Target, a DUF6869 domain-containing protein from Pseudomonadota: MESLSPSEIAEKWIQAWSGTEPPAVGAGVGASRLDWELPRENQELCLESIINVLARIDGSSLNRLLSVLAAGSLEDLLAVNGYVVVEQVEVLARRSLELRLLLNGVWDRTIKPDVLSKLAKYRNQRW

Starting minibinder, 93 residues: MSYDIEFLKIEKDEKGRRVLVFRATSPKYELKGKAIYDPEKGKTTIIVKKPDGKEYRIDRSYNEDVKKLSDEELLEFAKEDINHILSVYFPVQ

In silico complex, binder last:
Amino acid sequence: MESLSPSEIAEKWIQAWSGTEPPAVGAGVGASRLDWELPRENQELCLESIINVLARIDGSSLNRLLSVLAAGSLEDLLAVNGYVVVEQVEVLARRSLELRLLLNGVWDRTIKPDVLSKLAKYRNQRW
Amino acid sequence: MSYDIEFLKIEKDEKGRRVLVFRATSPKYELKGKAIYDPEKGKTTIIVKKPDGKEYRIDRSYNEDVKKLSDEELLEFAKEDINHILSVYFPVQ
Repeated sequence: MESLSPSEIAEKWIQAWSGTEPPAVGAGVGASRLDWELPRENQELCLESIINVLARIDGSSLNRLLSVLAAGSLEDLLAVNGYVVVEQVEVLARRSLELRLLLNGVWDRTIKPDVLSKLAKYRNQRW
Repeated sequence: MSYDIEFLKIEKDEKGRRVLVFRATSPKYELKGKAIYDPEKGKTTIIVKKPDGKEYRIDRSYNEDVKKLSDEELLEFAKEDINHILSVYFPVQ
């Protein structure tokens, strides 16, 4: 399997999720690594791919792709590997309104309280 | 909540995973489904089927504290969890 760049991962993810419904099982669209593998297995590539998605879509206001990205890939990353990535997420959130908007869509119930506490100042307008 | 979730039964499979069988109804969708809470893989799998027979699978990460929930506590947790996930992936708006 050839390695994909964060940009290619983001483009494939956007393509898969741009419809009105999730990709159906066996729909012929390649599985996006961002939806399962990367949050668990490659935290740096996961986060970089999320940033690349934000760069390609309208991240200034709520939309379906933001909802799916927040509740899917970002939430899983924080749930599984929150301690590993939280400092990097804080650094990025200082400089990215789009990432702050995204963080406000992450649901708390699967994420360790210590991780949530460190991100709390960026999550004042949860949607 | 966008969906009315009705749990039909809770089962244990041969690996001890708790499987919640449900019907989810909103103004836009009527979905039959199951949510599989797998403590060994740290994974929740939600499988839903539309009336036309198309099936959708959504895998989610699952933290270890959920495995400590009684069946009654899991049903309360899962009602909110399933509603959250369906509202994102099958929005009513």

The target site combines a nonpolar patch (W17, P22, V68, A71), two further tryptophans (W36, W107), acidic residues (E21, E75, D76) and arginines (R40, R109). The binder meets it mainly with strand 5 and helix 2.

All structures and effects on binding here are computed, not measured. Each design makes one or more swaps in the template, the best binder so far, and only an improvement replaces that template.

## Design 1

Is the R60V variant predicted to be the better binder?

Result: No, it is predicted worse. On binder strand 5, R60 forms a salt bridge with target E75 and a hydrogen bond to the backbone of target A71. Valine's side chain can do neither, which may explain why the variant has no reliable docked position.

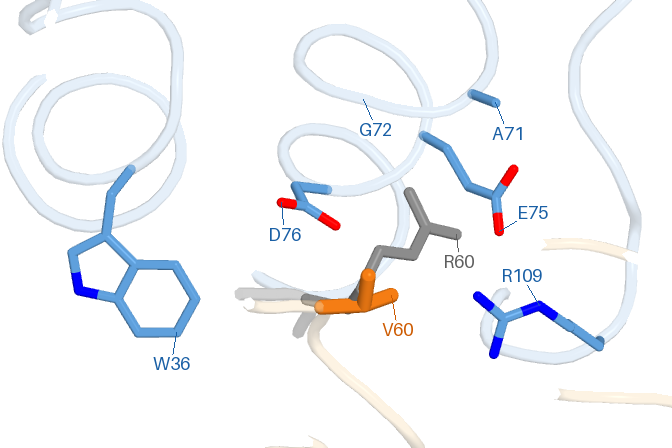
R60V beside target A71, E75 and D76, with the old side chain gray, the new one orange and target residues blue. Here and below, any dashes link polar atoms that lie close in one sampled model; the text goes by what most predictions agree on, which may be fewer bonds.

## Design 2

Does V88F weaken or strengthen binding?

Result: It weakens predicted binding. V88, on binder helix 2, rests against target S67, V68 and A71. With phenylalanine the binder's placement becomes uncertain, perhaps because a rigid ring fits poorly there.

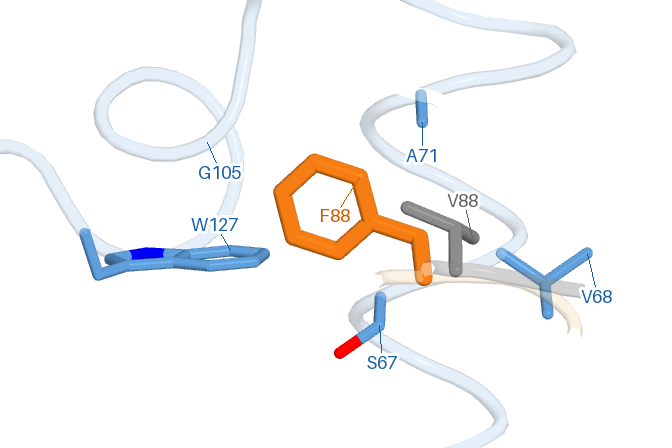
V88F with target S67, V68, A71, G105 and W127.

## Design 3

How does binding shift, if at all, with F77L?

Result: It doesn't shift appreciably in the prediction. Leucine on helix 2 lies against target R109 as phenylalanine does, and binder D81 gains a salt bridge to that arginine. The ring seems dispensable, but the template keeps F77.

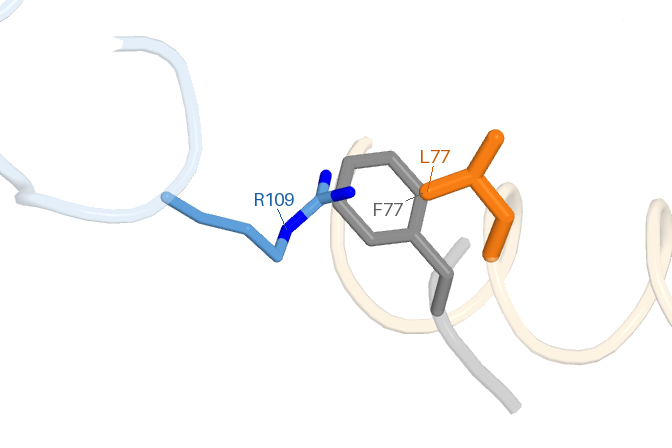
F77L beside target R109.

## Design 4

What's the verdict on Y29I, K43V and S61L together?

Result: Neutral, with predicted binding about the same. On strand 3, Y29I gives up a glancing contact with target T20 and E21, while on strand 4, K43V still meets target W36. On strand 5, S61L loses a backbone hydrogen bond to target D76 but stays against it and reaches target V80. Other contacts come and go, so gains may offset losses.

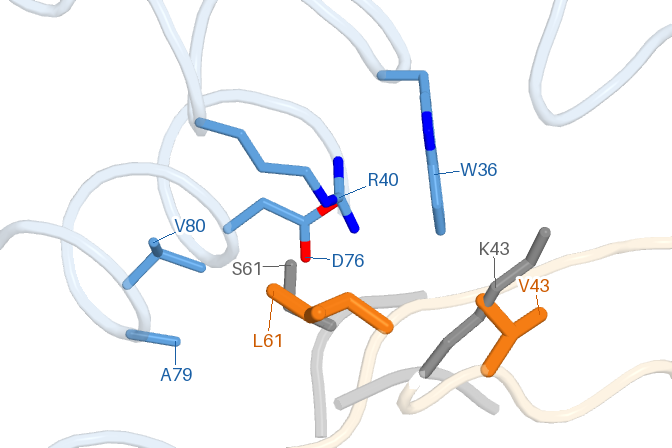
S61L and K43V with target W36, R40, D76 and V80.

## Design 5

How do Y56Q, R60Y and F77W affect recognition of the target?

Result: Predicted recognition is compromised. In the template, Y56 on strand 5 hydrogen-bonds to target E21 and lies against target P22, binder R60 pairs with target E75, and binder F77 meets target R109. The variant yields no trustworthy complex. Losing the charge at position 60 is a plausible cause, but no swap is isolated.

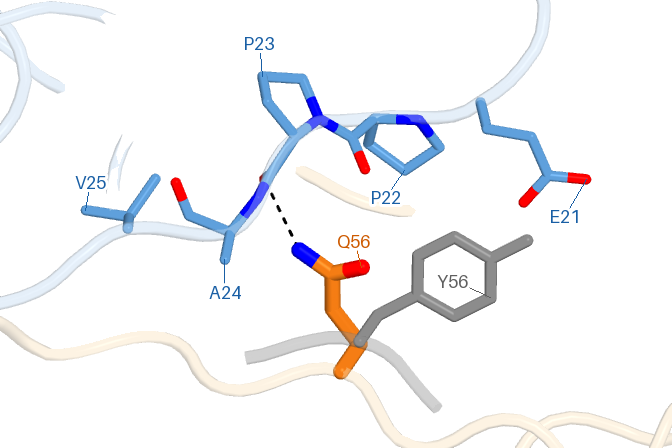
Y56Q beside target E21 through V25.

## Design 6

Is the H84S variant predicted to be the better binder?

Result: No, it is predicted worse. H84 on binder helix 2 leans on target W107. Serine is probably too short to reach that ring, and no convincing bound arrangement emerges.

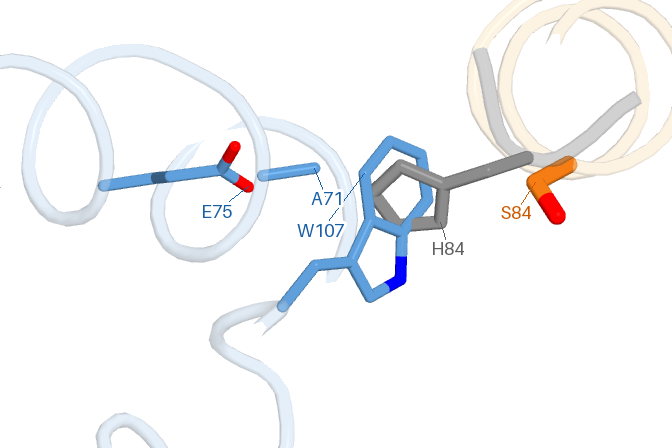
H84S with target A71, E75 and W107.

## Design 7

Do K68N, V88I and Y89K weaken or strengthen binding?

Result: Neither; predicted binding is steady. Binder position 68, on helix 1, has no lasting target contact before or after. Binder I88 keeps valine's three partners. On helix 2, Y89K retains target W17 but loses target P22 and V68, suggesting that a ring is optional at this position.

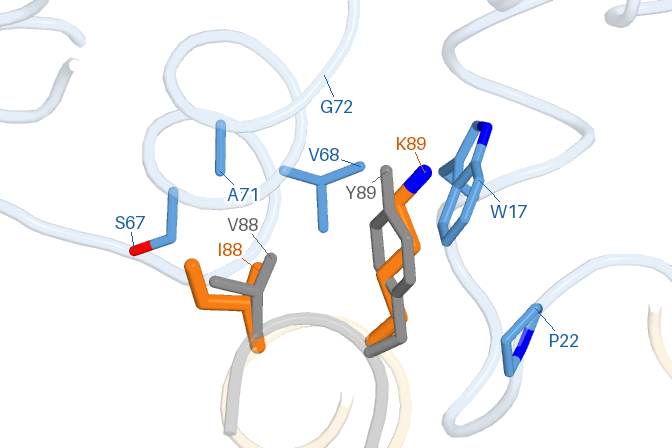
Y89K and V88I with target W17, P22, S67, V68 and A71.

## Design 8

How does binding shift, if at all, with V88P?

Result: Predicted binding shifts downward. Valine's contacts with target S67, V68 and A71 give way to an uncertain placement. Proline lacks the backbone NH that a helix uses for hydrogen bonding, so it may distort helix 2.

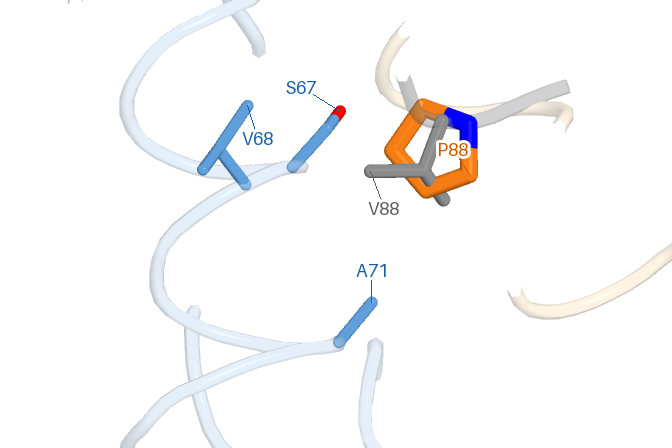
V88P with target S67, V68 and A71.

## Design 9

What's the verdict on R60K, V88K and Y89F together?

Result: Favourable, with far better predicted binding. Binder K60 keeps arginine's links to target A71 and E75 and adds a salt bridge to target D76. Binder K88 leaves target V68 but reaches target W127, touching it and hydrogen-bonding to its backbone. Lysine suits such a role, with a flexible hydrocarbon stem and a hydrogen-bond donor at its tip.

Binder F89 keeps target W17 and V68, trades P22 for A71 and G72, and makes a backbone hydrogen bond to target R64. This design alone cannot divide the credit. All three swaps enter the template.

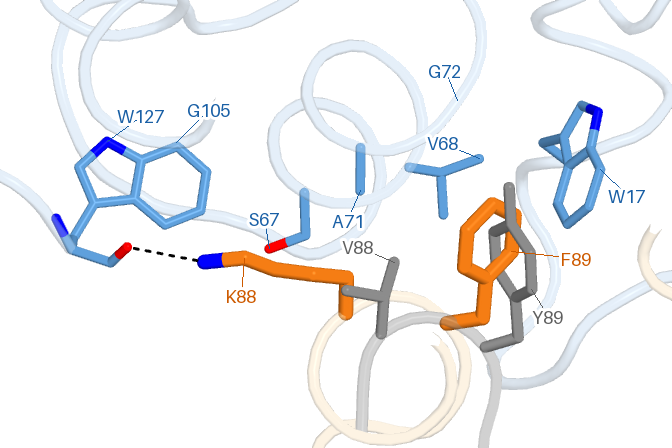
Y89F and V88K with target W17, S67, V68, A71, G72 and W127.

## Design 10

How does D81R affect recognition of the target?

Result: Predicted recognition improves greatly. Either residue on helix 2 touches target W107, and the gains appear nearby: binder E76 forms a salt bridge with target R109, and binder F77 settles against target W107 and T110, though it loses a backbone hydrogen bond to R109. The charge reversal may help seat the helix. R81 joins the template.

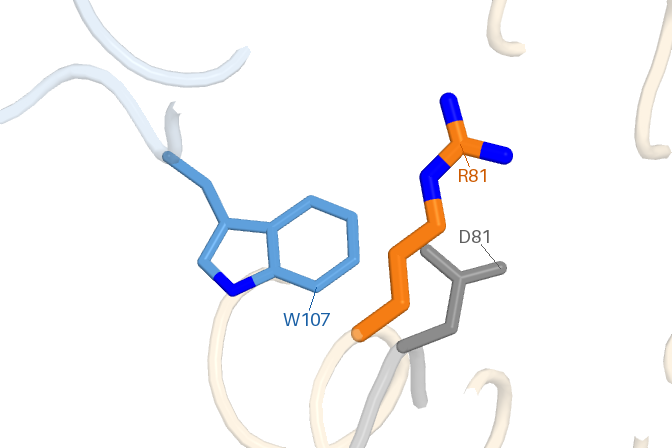
D81R beside target W107.

## Design 11

Is the D59M variant predicted to be the better binder?

Result: No, it is predicted worse. Aspartate and methionine at this strand 5 position both lie against target W36, so the contacts don't explain the loss.

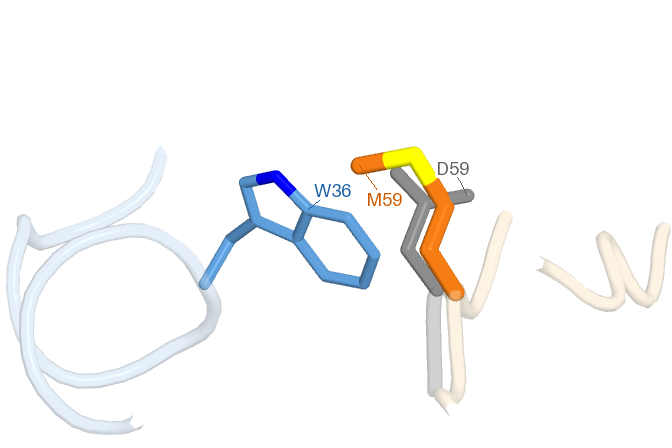
D59M beside target W36.

## Design 12

Does F90W weaken or strengthen binding?

Result: Neither; modelled binding is steady. In the loop after helix 2, either ring touches target P22, and the larger one finds no new partner. Backbone hydrogen bonds from binder E55 to target V25 and from binder S61 to target D76 disappear at little apparent cost.

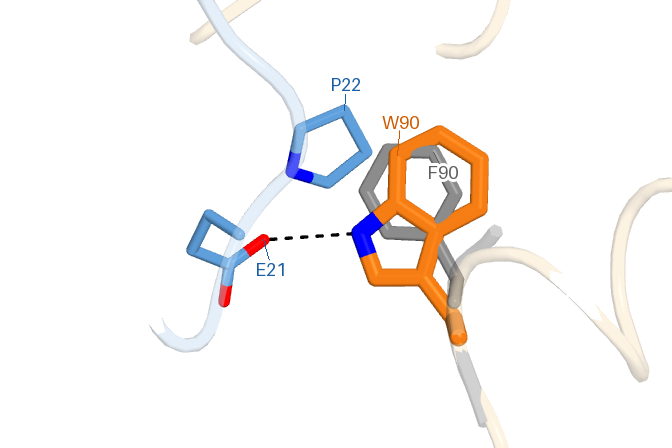
F90W with target E21 and P22.

## Design 13

How does binding shift, if at all, with Y29K, S61K and H84K?

Result: Predicted binding shifts sharply downward. In the current template, binder Y29 hydrogen-bonds to target E21, binder S61 to target R40 and D76, and binder H84 to target E75 while lying against target A71 and W107. With three lysines, the binder cannot be placed reliably. Repulsion from target R40 and loss of histidine's fit are possible causes that cannot be separated here.

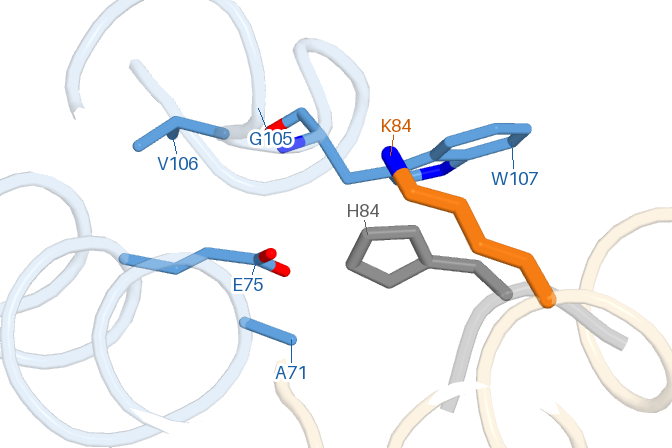
H84K with target A71, E75 and W107.

## Design 14

What's the verdict on K50T?

Result: Neutral. Predicted binding is essentially unchanged. K50 on binder strand 4 forms a salt bridge with target E21, whereas threonine makes no persistent contact. That bridge apparently contributes little.

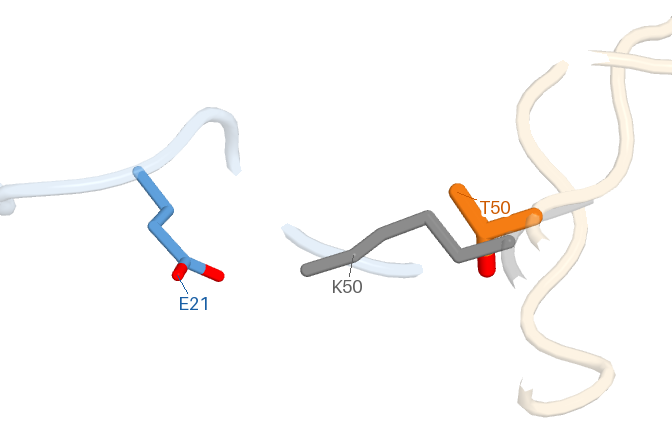
K50T beside target E21.

## Design 15

How does S61D affect recognition of the target?

Result: Predicted recognition improves. Serine's hydrogen bond to target R40 becomes a salt bridge, and aspartate also touches target V80. These gains seem to outweigh losing the backbone hydrogen bond to target D76 and placing a like charge near it. D61 joins the template.

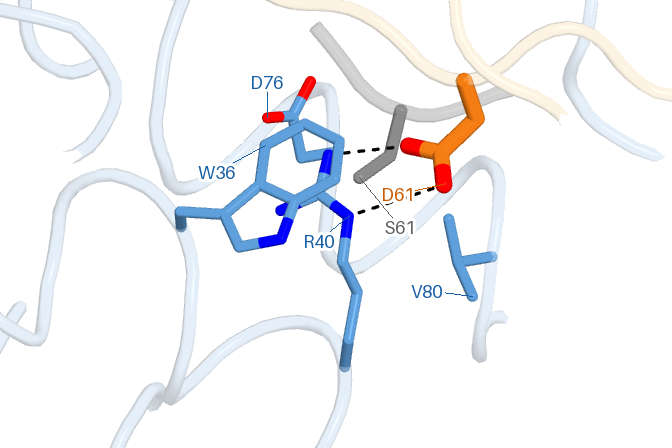
S61D with target W36, R40, D76 and V80.

## Design 16

Is the F89I variant predicted to be the better binder?

Result: No, it is predicted comparable. Of phenylalanine's target partners, W17, P22, V68 and A71, isoleucine keeps only W17, while adding a backbone hydrogen bond to target R64. Backbone pairing with target V25 also moves from binder E55 to binder R57 and D59, which may compensate.

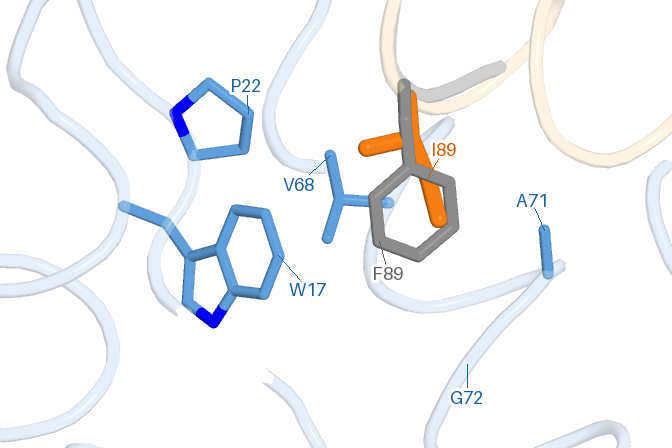
F89I with target W17, P22, V68 and A71.

## Design 17

Does K88V weaken or strengthen binding?

Result: It greatly weakens predicted binding. Restoring valine regains target V68 but forfeits target G105 and W127, including the hydrogen bond to W127. Binder E76, E80 and H84 also lose polar links to target R109, W107 and E75, respectively, and new contacts elsewhere evidently fall short. This reversal isolates K88 as important to the template, probably through its reach.

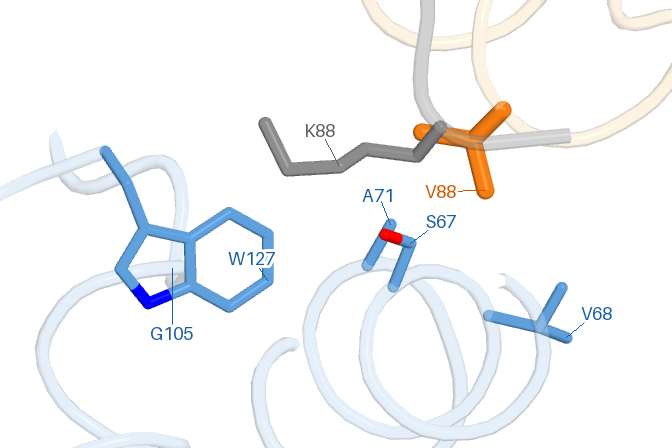
K88V with target S67, V68, A71, G105 and W127.

## The resulting binder

The best overall is design 15, which carries R60K, S61D, D81R, V88K and Y89F and is predicted to bind far better than the start: MSYDIEFLKIEKDEKGRRVLVFRATSPKYELKGKAIYDPEKGKTTIIVKKPDGKEYRIDKDYNEDVKKLSDEELLEFAKERINHILSKFFPVQ

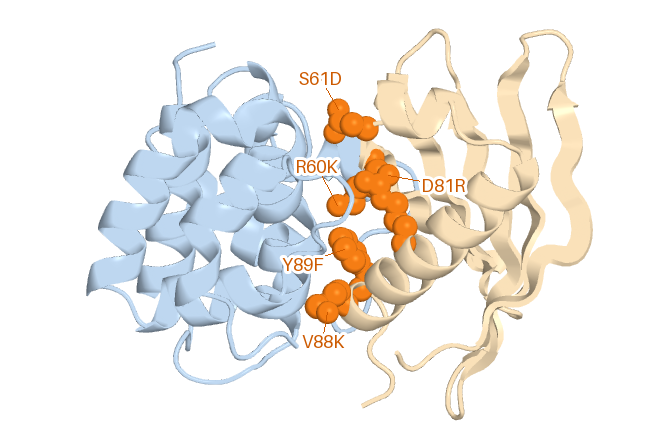
The whole final complex, with the target pale blue, the binder pale orange and side chains that differ from the start as orange spheres.

On binder strand 5, the predictions favor complementary charges: a positive residue at 60 for target E75 and D76, and aspartate at 61 for target R40. On helix 2, they favor lysine at 88 reaching target W127, histidine at 84 against target W107 and E75, and arginine at 81 beside W107. Binder E76, F77 and E80 complete that face around target R109.

Binder positions 50, 77, 89 and 90 each tolerate at least one alternative, and every residue tried at 89 keeps contact with target W17. The predictions argue against removing the positive charge at 60, shrinking 84 to serine, placing methionine at 59, or introducing lysines at 29, 61 and 84 together. At 88 they disfavor phenylalanine, proline and a return to valine.